How does a protein grip a helical surface where greasy side chains lie among charged ones? On this face of a type II toxin-antitoxin system death-on-curing family toxin, from a Candidatus Aenigmatarchaeota archaeon, isoleucines and a tryptophan share space with glutamates and lysines. A binder must cover the nonpolar atoms without shutting a charge away from water and leaving it partnerless.

The target sequence: MKVVYLTIEEVVKIHEDMIKETGGHPGIISYGNLDFTVNQAKIPKNIERIATTLFYGILTSHPFIDGNKRTAISVLETFLEENDARLVAKNEELWNIVHIVSEGKLKFEEVVKWIKEVVKW

The starting binder, a nanobody: DVQLVESGGGLVQPGGSLRLSCAASESTFSSSIMAWYRQGPGEQRELVAVIGSDGSTYYADSVKGRFTISRDNAKNMVYLLMSNLRPEDTAVYYCNRLAKDPWGQGTQVTVSS

Residues are numbered sequentially along each chain, with no antibody scheme. Every structure here, and every verdict on whether binding rose, fell or held, was computed rather than measured. Each candidate was built on the best design so far and compared with it.

The binder bearing Y58Q/L98T/K100Y was predicted to engage the target less tightly than the starting design. Originally, Y58 in CDR2 lay against target I100 and K105, while in CDR3, L98 met target I97 and K100 formed salt bridges with target E93 and E117. The replacements removed a ring, a hydrophobic side chain and a charge at once. With no reliable pose for the result, the blame could not be divided.

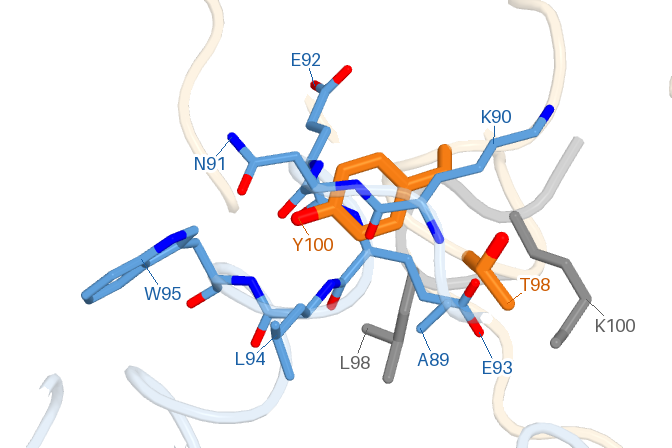
K100Y and L98T laid onto the earlier pose near target K90, E92 and E93, with old side chains gray, new ones orange and target residues blue. Here and below, any dashes link polar atoms that lie close in one sampled model; the text counts only contacts that most of the models share.

Next came S31R/L98H, and predicted binding worsened. S31 in CDR1 had only grazed target E117. Arginine might have reached that acid, while histidine offered a more polar neighbor to target I97, but the model could not place this binder with confidence.

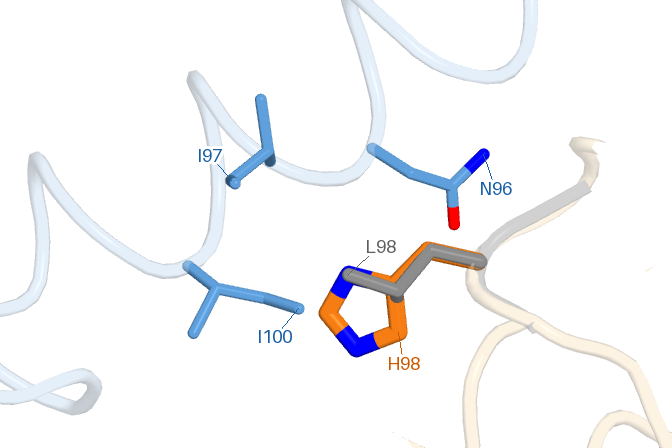
L98H laid onto the earlier pose, with target N96, I97 and I100.

The model said S56A/Y58I weakened the interface. S56 in CDR2 had no lasting contact to lose, which cast suspicion on the smaller side chain facing target I100 and K105. An uncertain pose left that as a guess.

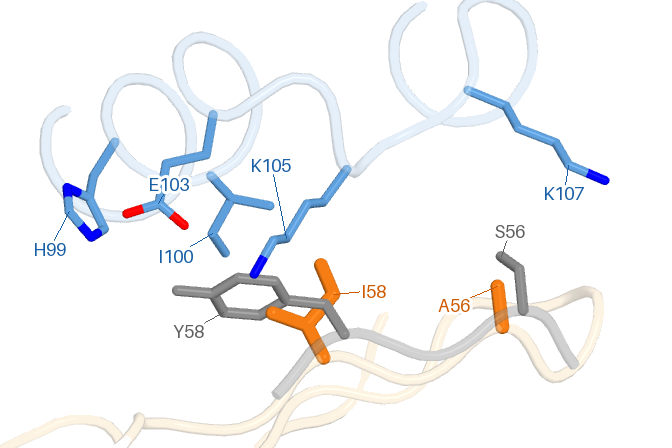
Y58I and S56A, with target H99, I100, E103, K105 and K107.

When it came to I33H/S53D/L98T, predicted binding got worse. I33 in CDR1 had rested on target L106, and S53 in CDR2 had hydrogen bonded to target E110 and K113. No dependable pose emerged, but making two hydrophobic contacts more polar and setting an acid beside E110 were all plausible costs.

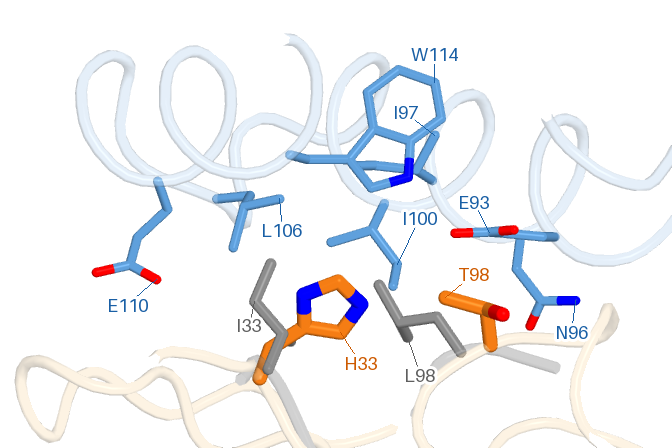
I33H and L98T laid onto the earlier pose, with target I97, I100, L106 and W114.

S56W/K100E was evaluated, and the computed call was unfavorable. Glutamate reversed the charge that had paired with target E93 and E117, and tryptophan added bulk at an idle position. Repulsion or crowding could have been responsible; the binder's placement was too uncertain to say.

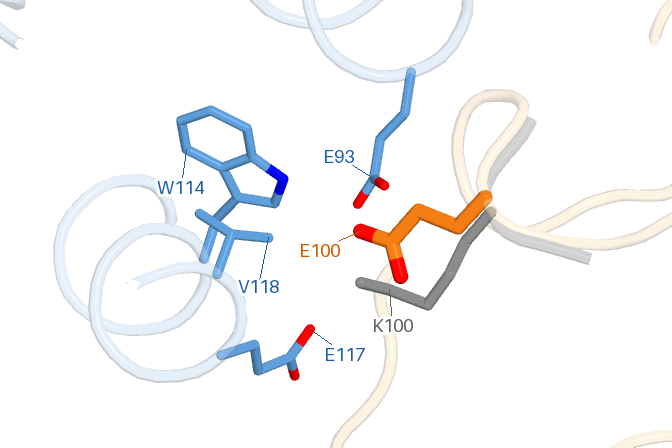
K100E laid onto the earlier pose, with target E93, W114, E117 and V118.

Once S31T/S56L/A99G was introduced, the predicted interaction weakened. Of these positions, only A99 in CDR3 had a firm contact, against target E92. Glycine removed its methyl group and may have loosened the loop, though no trustworthy pose was available to check.

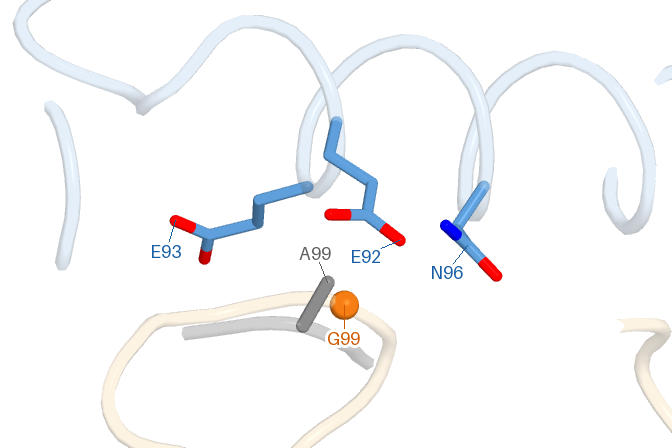
A99G laid onto the earlier pose, with target E92, E93 and N96.

The binder bearing Y58W was predicted to engage the target more tightly than the starting design. Tryptophan kept the contacts with target I100 and K105, extended to target H99 and E103, and hydrogen bonded to E103. Its broad ring and NH donor seemed well suited to this half greasy, half polar patch. Although binder I33 drew away from target L106, the replacement was carried forward.

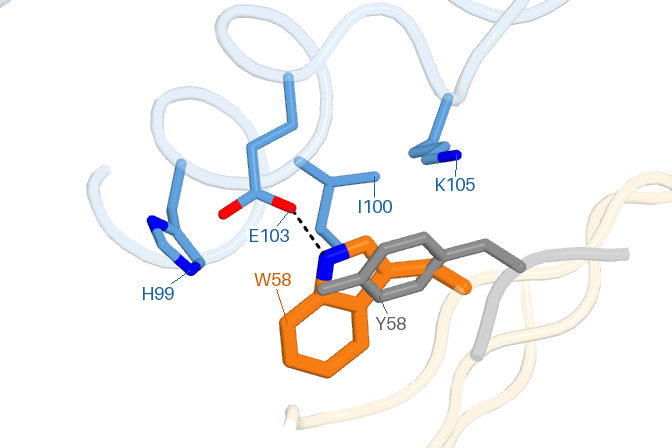
Y58W, with target H99, I100, E103 and K105.

The next replacements were S31N/W58F/L98D, and predicted binding fell sharply. Phenylalanine lacked the donor that had reached target E103, and aspartate put a charge where leucine had met target N96 and I97. Either could have hurt, but the pose was unresolved.

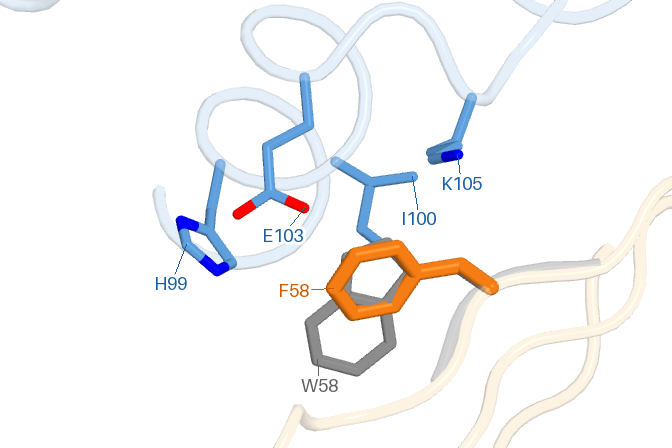
W58F laid onto the earlier pose, with target H99, I100, E103 and K105.

According to the model, D54H/S56Y/K100V greatly weakened the interface. D54 in CDR2 had sat uncomfortably near the like charge of target E110, and S56 had just brushed target K105 and L106. Any relief from removing the acid was perhaps outweighed by two new rings in that loop or the loss of K100's salt bridges. No credible pose settled the matter.

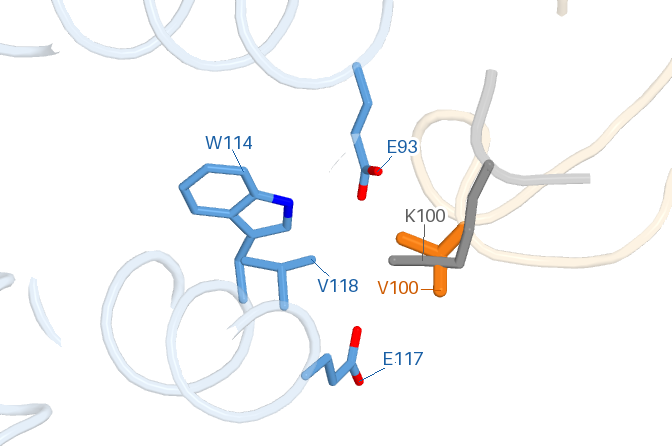
K100V, with target E93, W114, E117 and V118.

As for I33V/L98Y, predicted binding got much worse, and the binder found no convincing placement. Valine shortened a side chain that was already only skimming target I97, L106 and E110. Tyrosine may have been too large for leucine's spot against target N96 and I97.

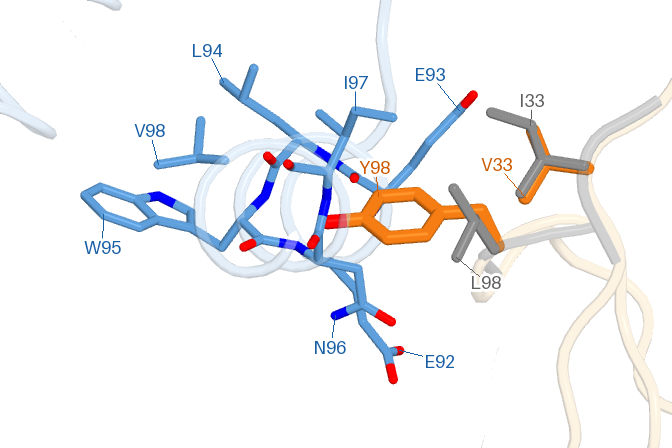
L98Y and I33V laid onto the earlier pose, with target E93, N96 and I97.

G52K/A99V drew a strongly unfavorable prediction. G52 in CDR2 had lain at the edge of target E110, and A99 against target E92. Lysine might look like a natural partner for glutamate, but both replacements demanded more room. Crowding was only an inference, since the pose was unreliable.

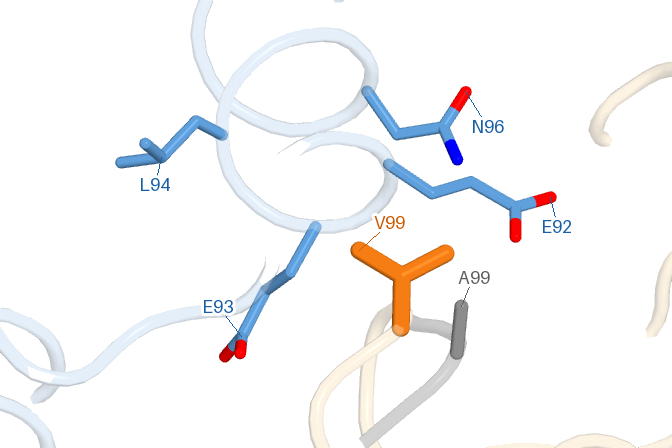
A99V, with target E92, E93, L94 and N96.

With I33V/S53G/A99S in place, the modelled interaction weakened greatly. Glycine removed the hydroxyl from a position that had bonded to target E110 and K113, valine trimmed the binder's I33, and serine added polarity beside target E92. Without a settled pose, their effects could not be separated.

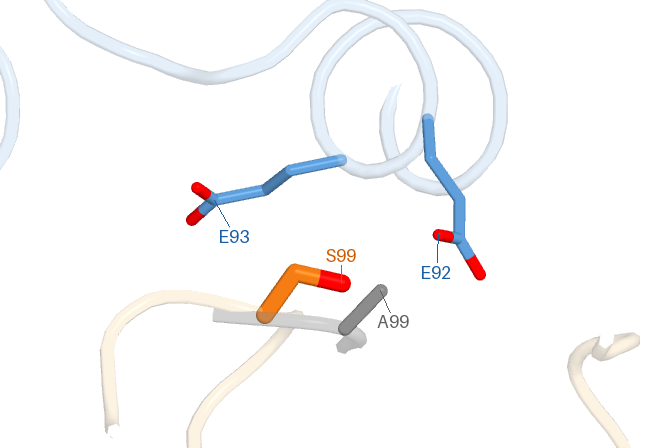
A99S, with target E92 and E93.

The binder bearing I33P was predicted to hold the target far less tightly than the best design so far, and could not be positioned reliably. I33's light contacts with target I97, L106 and E110 hardly explained so large a drop. Proline restricts the backbone and lacks an amide hydrogen, so it may have distorted the end of CDR1.

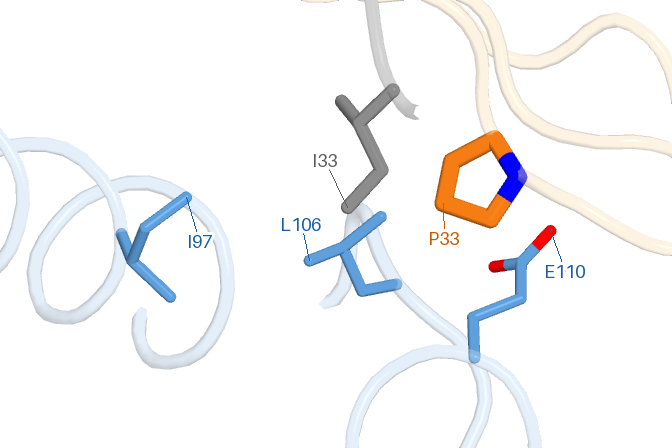
I33P, with target I97, L106 and E110.

Then came S53T/D54S/K100L, and predicted binding improved. T53 kept a backbone hydrogen bond to target E110 and leaned against target K113, giving up serine's other hydrogen bonds. S54 removed the like charge beside E110 and made a backbone hydrogen bond to it, as did the neighboring G55. L100 traded lysine's salt bridges for packing against target E117 and V118.

Elsewhere, binder S32 gained a hydrogen bond to target E117 and I33 reached target W114, while L47 left target I100 and A99 left target E92. Letting CDR2 settle around E110 was an appealing explanation, though no replacement was tested alone. All three were kept.

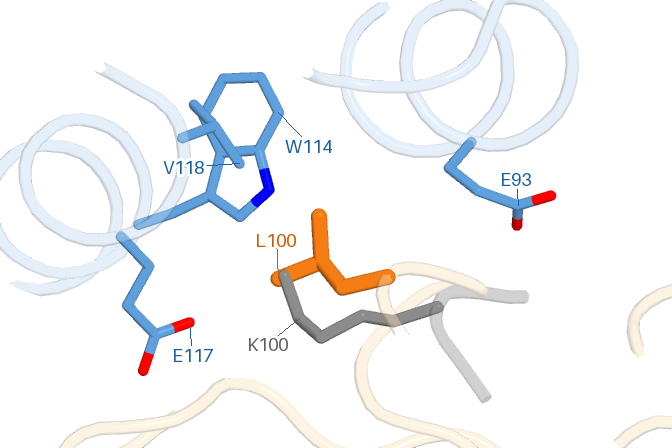
K100L, with target E93, W114, E117 and V118.

The model said S56Q severely weakened the interface. By now the once idle S56 nestled against target L106 and hydrogen bonded to target E110, including through a backbone contact. Glutamine can also donate hydrogen bonds, but was probably too long for this geometry, and no clear pose survived.

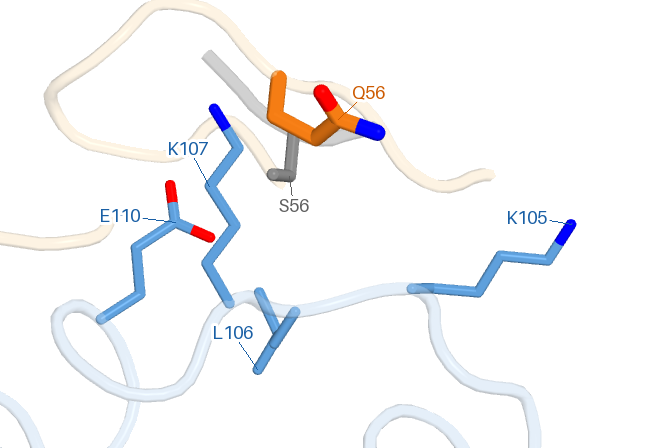
S56Q, with target K105, L106, K107 and E110.

When it came to S54R, predicted binding got far worse. S54 had fitted closely against target E110 and shared a backbone hydrogen bond with it. Arginine offered the opposite charge to that glutamate, yet gave no dependable pose. Its bulk, or repulsion from nearby target K107, may have mattered more.

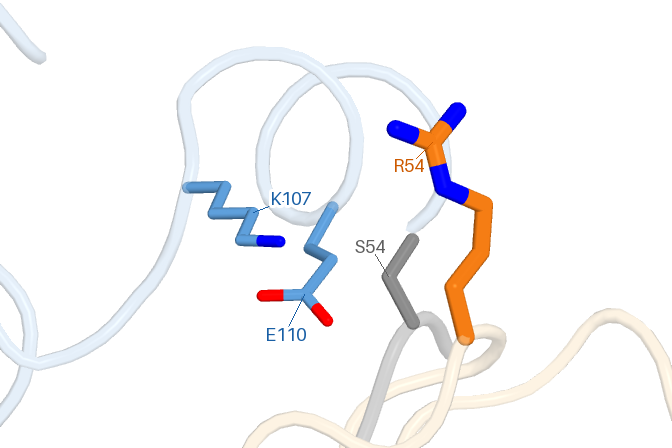
S54R, with target K107 and E110.

S31H/A99S was evaluated, and the computed call was favorable. H31, like the serine before it, only brushed target K113 and E117. Where A99 had been loosely near target K90 and E93, S99 sat against target E117 and hydrogen bonded to it, although binder I33 lost touch with target W114. The new bond was the likelier source of the gain, but was not isolated. A99S had earlier belonged to a losing candidate, with different companions and a different starting pose. Both replacements were carried forward.

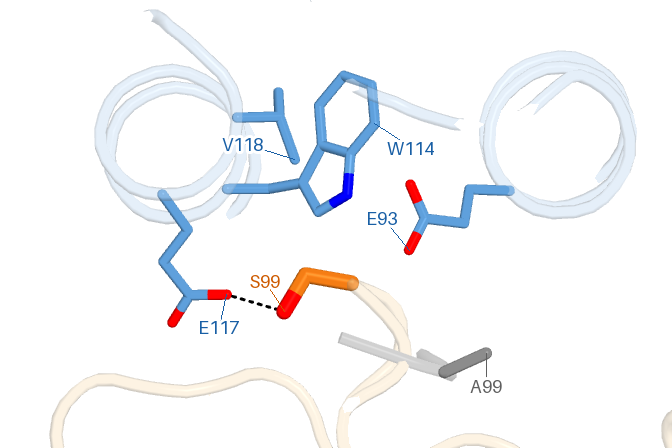
A99S, with the old binder laid onto the new pose beside target E93, W114, E117 and V118.

Once V50I/T53Y/L100N was introduced, the predicted interaction weakened sharply. V50 had contacted target I100, T53 had fitted against target E110 and K113, and L100 had shifted to target E92 and E93. Enlarging two CDR2 residues could have crowded the interface, but the uncertain pose could not rule out the asparagine as the cause.

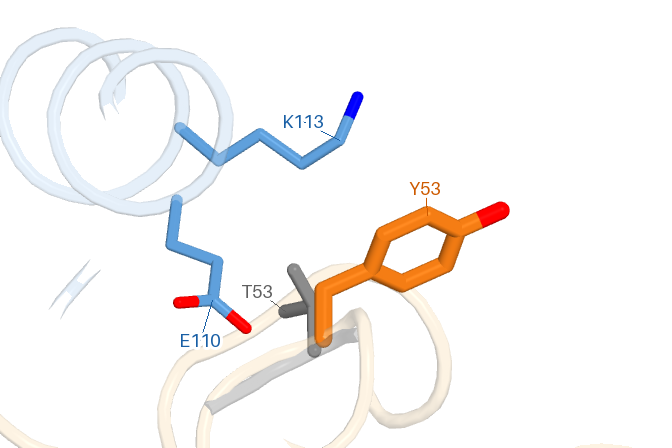
T53Y, with target E110 and K113.

The binder bearing H31K/L100G/D101G was predicted to engage the target more tightly than the best design so far. The replaced residues themselves explained little. K31 remained on the fringe of target K113 and E117, G100 gave up leucine's contacts except for a faint one with target E93, and position 101 had no stable contact before or after.

The gains came elsewhere: binder I33 settled against target E110 and W114, and L98 reached target I100, while binder R97 lost a salt bridge to target E117. The glycines may have let CDR3 seat itself better, and the shift toward positive charge may have suited this glutamate-rich face. All three replacements stayed.

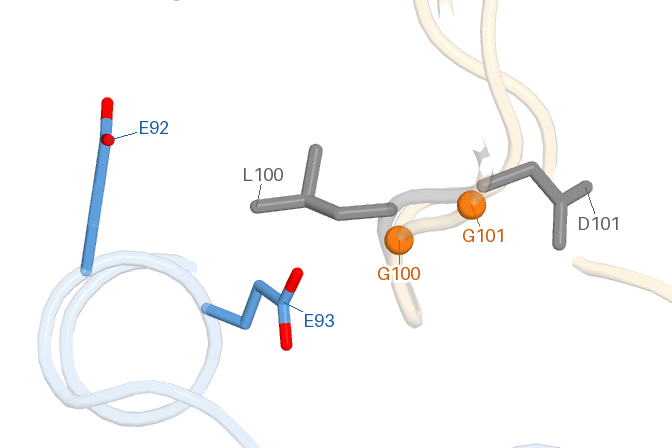
L100G and D101G, with target E92 and E93.

That candidate was the best overall, with a confidently modelled interface and predicted binding far better than at the start.

Its sequence: DVQLVESGGGLVQPGGSLRLSCAASESTFSKSIMAWYRQGPGEQRELVAVIGTSGSTWYADSVKGRFTISRDNAKNMVYLLMSNLRPEDTAVYYCNRLSGGPWGQGTQVTVSS

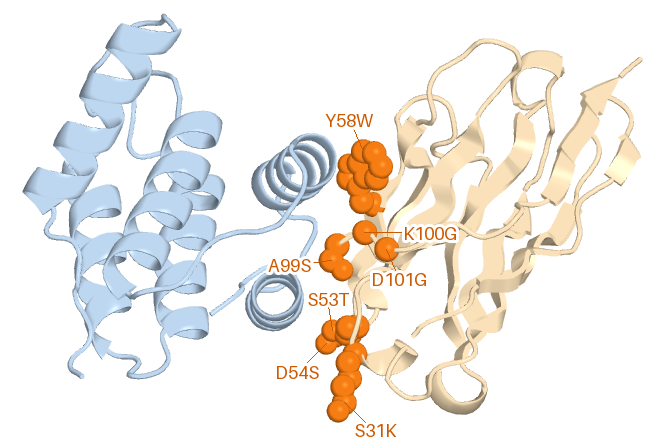
The whole final complex, target pale blue and binder pale orange, with side chains that differ from the start as orange spheres.

For this target, the predictions favor a hydrophobic center bordered by neutral hydrogen bond donors. Binder I33, V50 and L98 together covered target I97, I100, L106 and W114, with framework L47 against target N96. Position 58 favored tryptophan, which spanned target H99, I100 and K105 and bonded to E103, and was the only gain traced to a single replacement. Around target E110, the favored arrangement was the compact T53, S54, G55 and S56, relying heavily on backbone hydrogen bonds. Serines at binder positions 32 and 99 served target E117.

The predictions argue most directly against proline at 33, arginine at 54 and glutamine at 56. Less certainly, because those replacements came in groups, they discourage bulk at 52 and 53, an acid beside target E110, and polar or aromatic substitutes for L98. The original salt bridges proved dispensable in the models, which preferred small polar groups at the glutamates and well-fitted nonpolar side chains between them.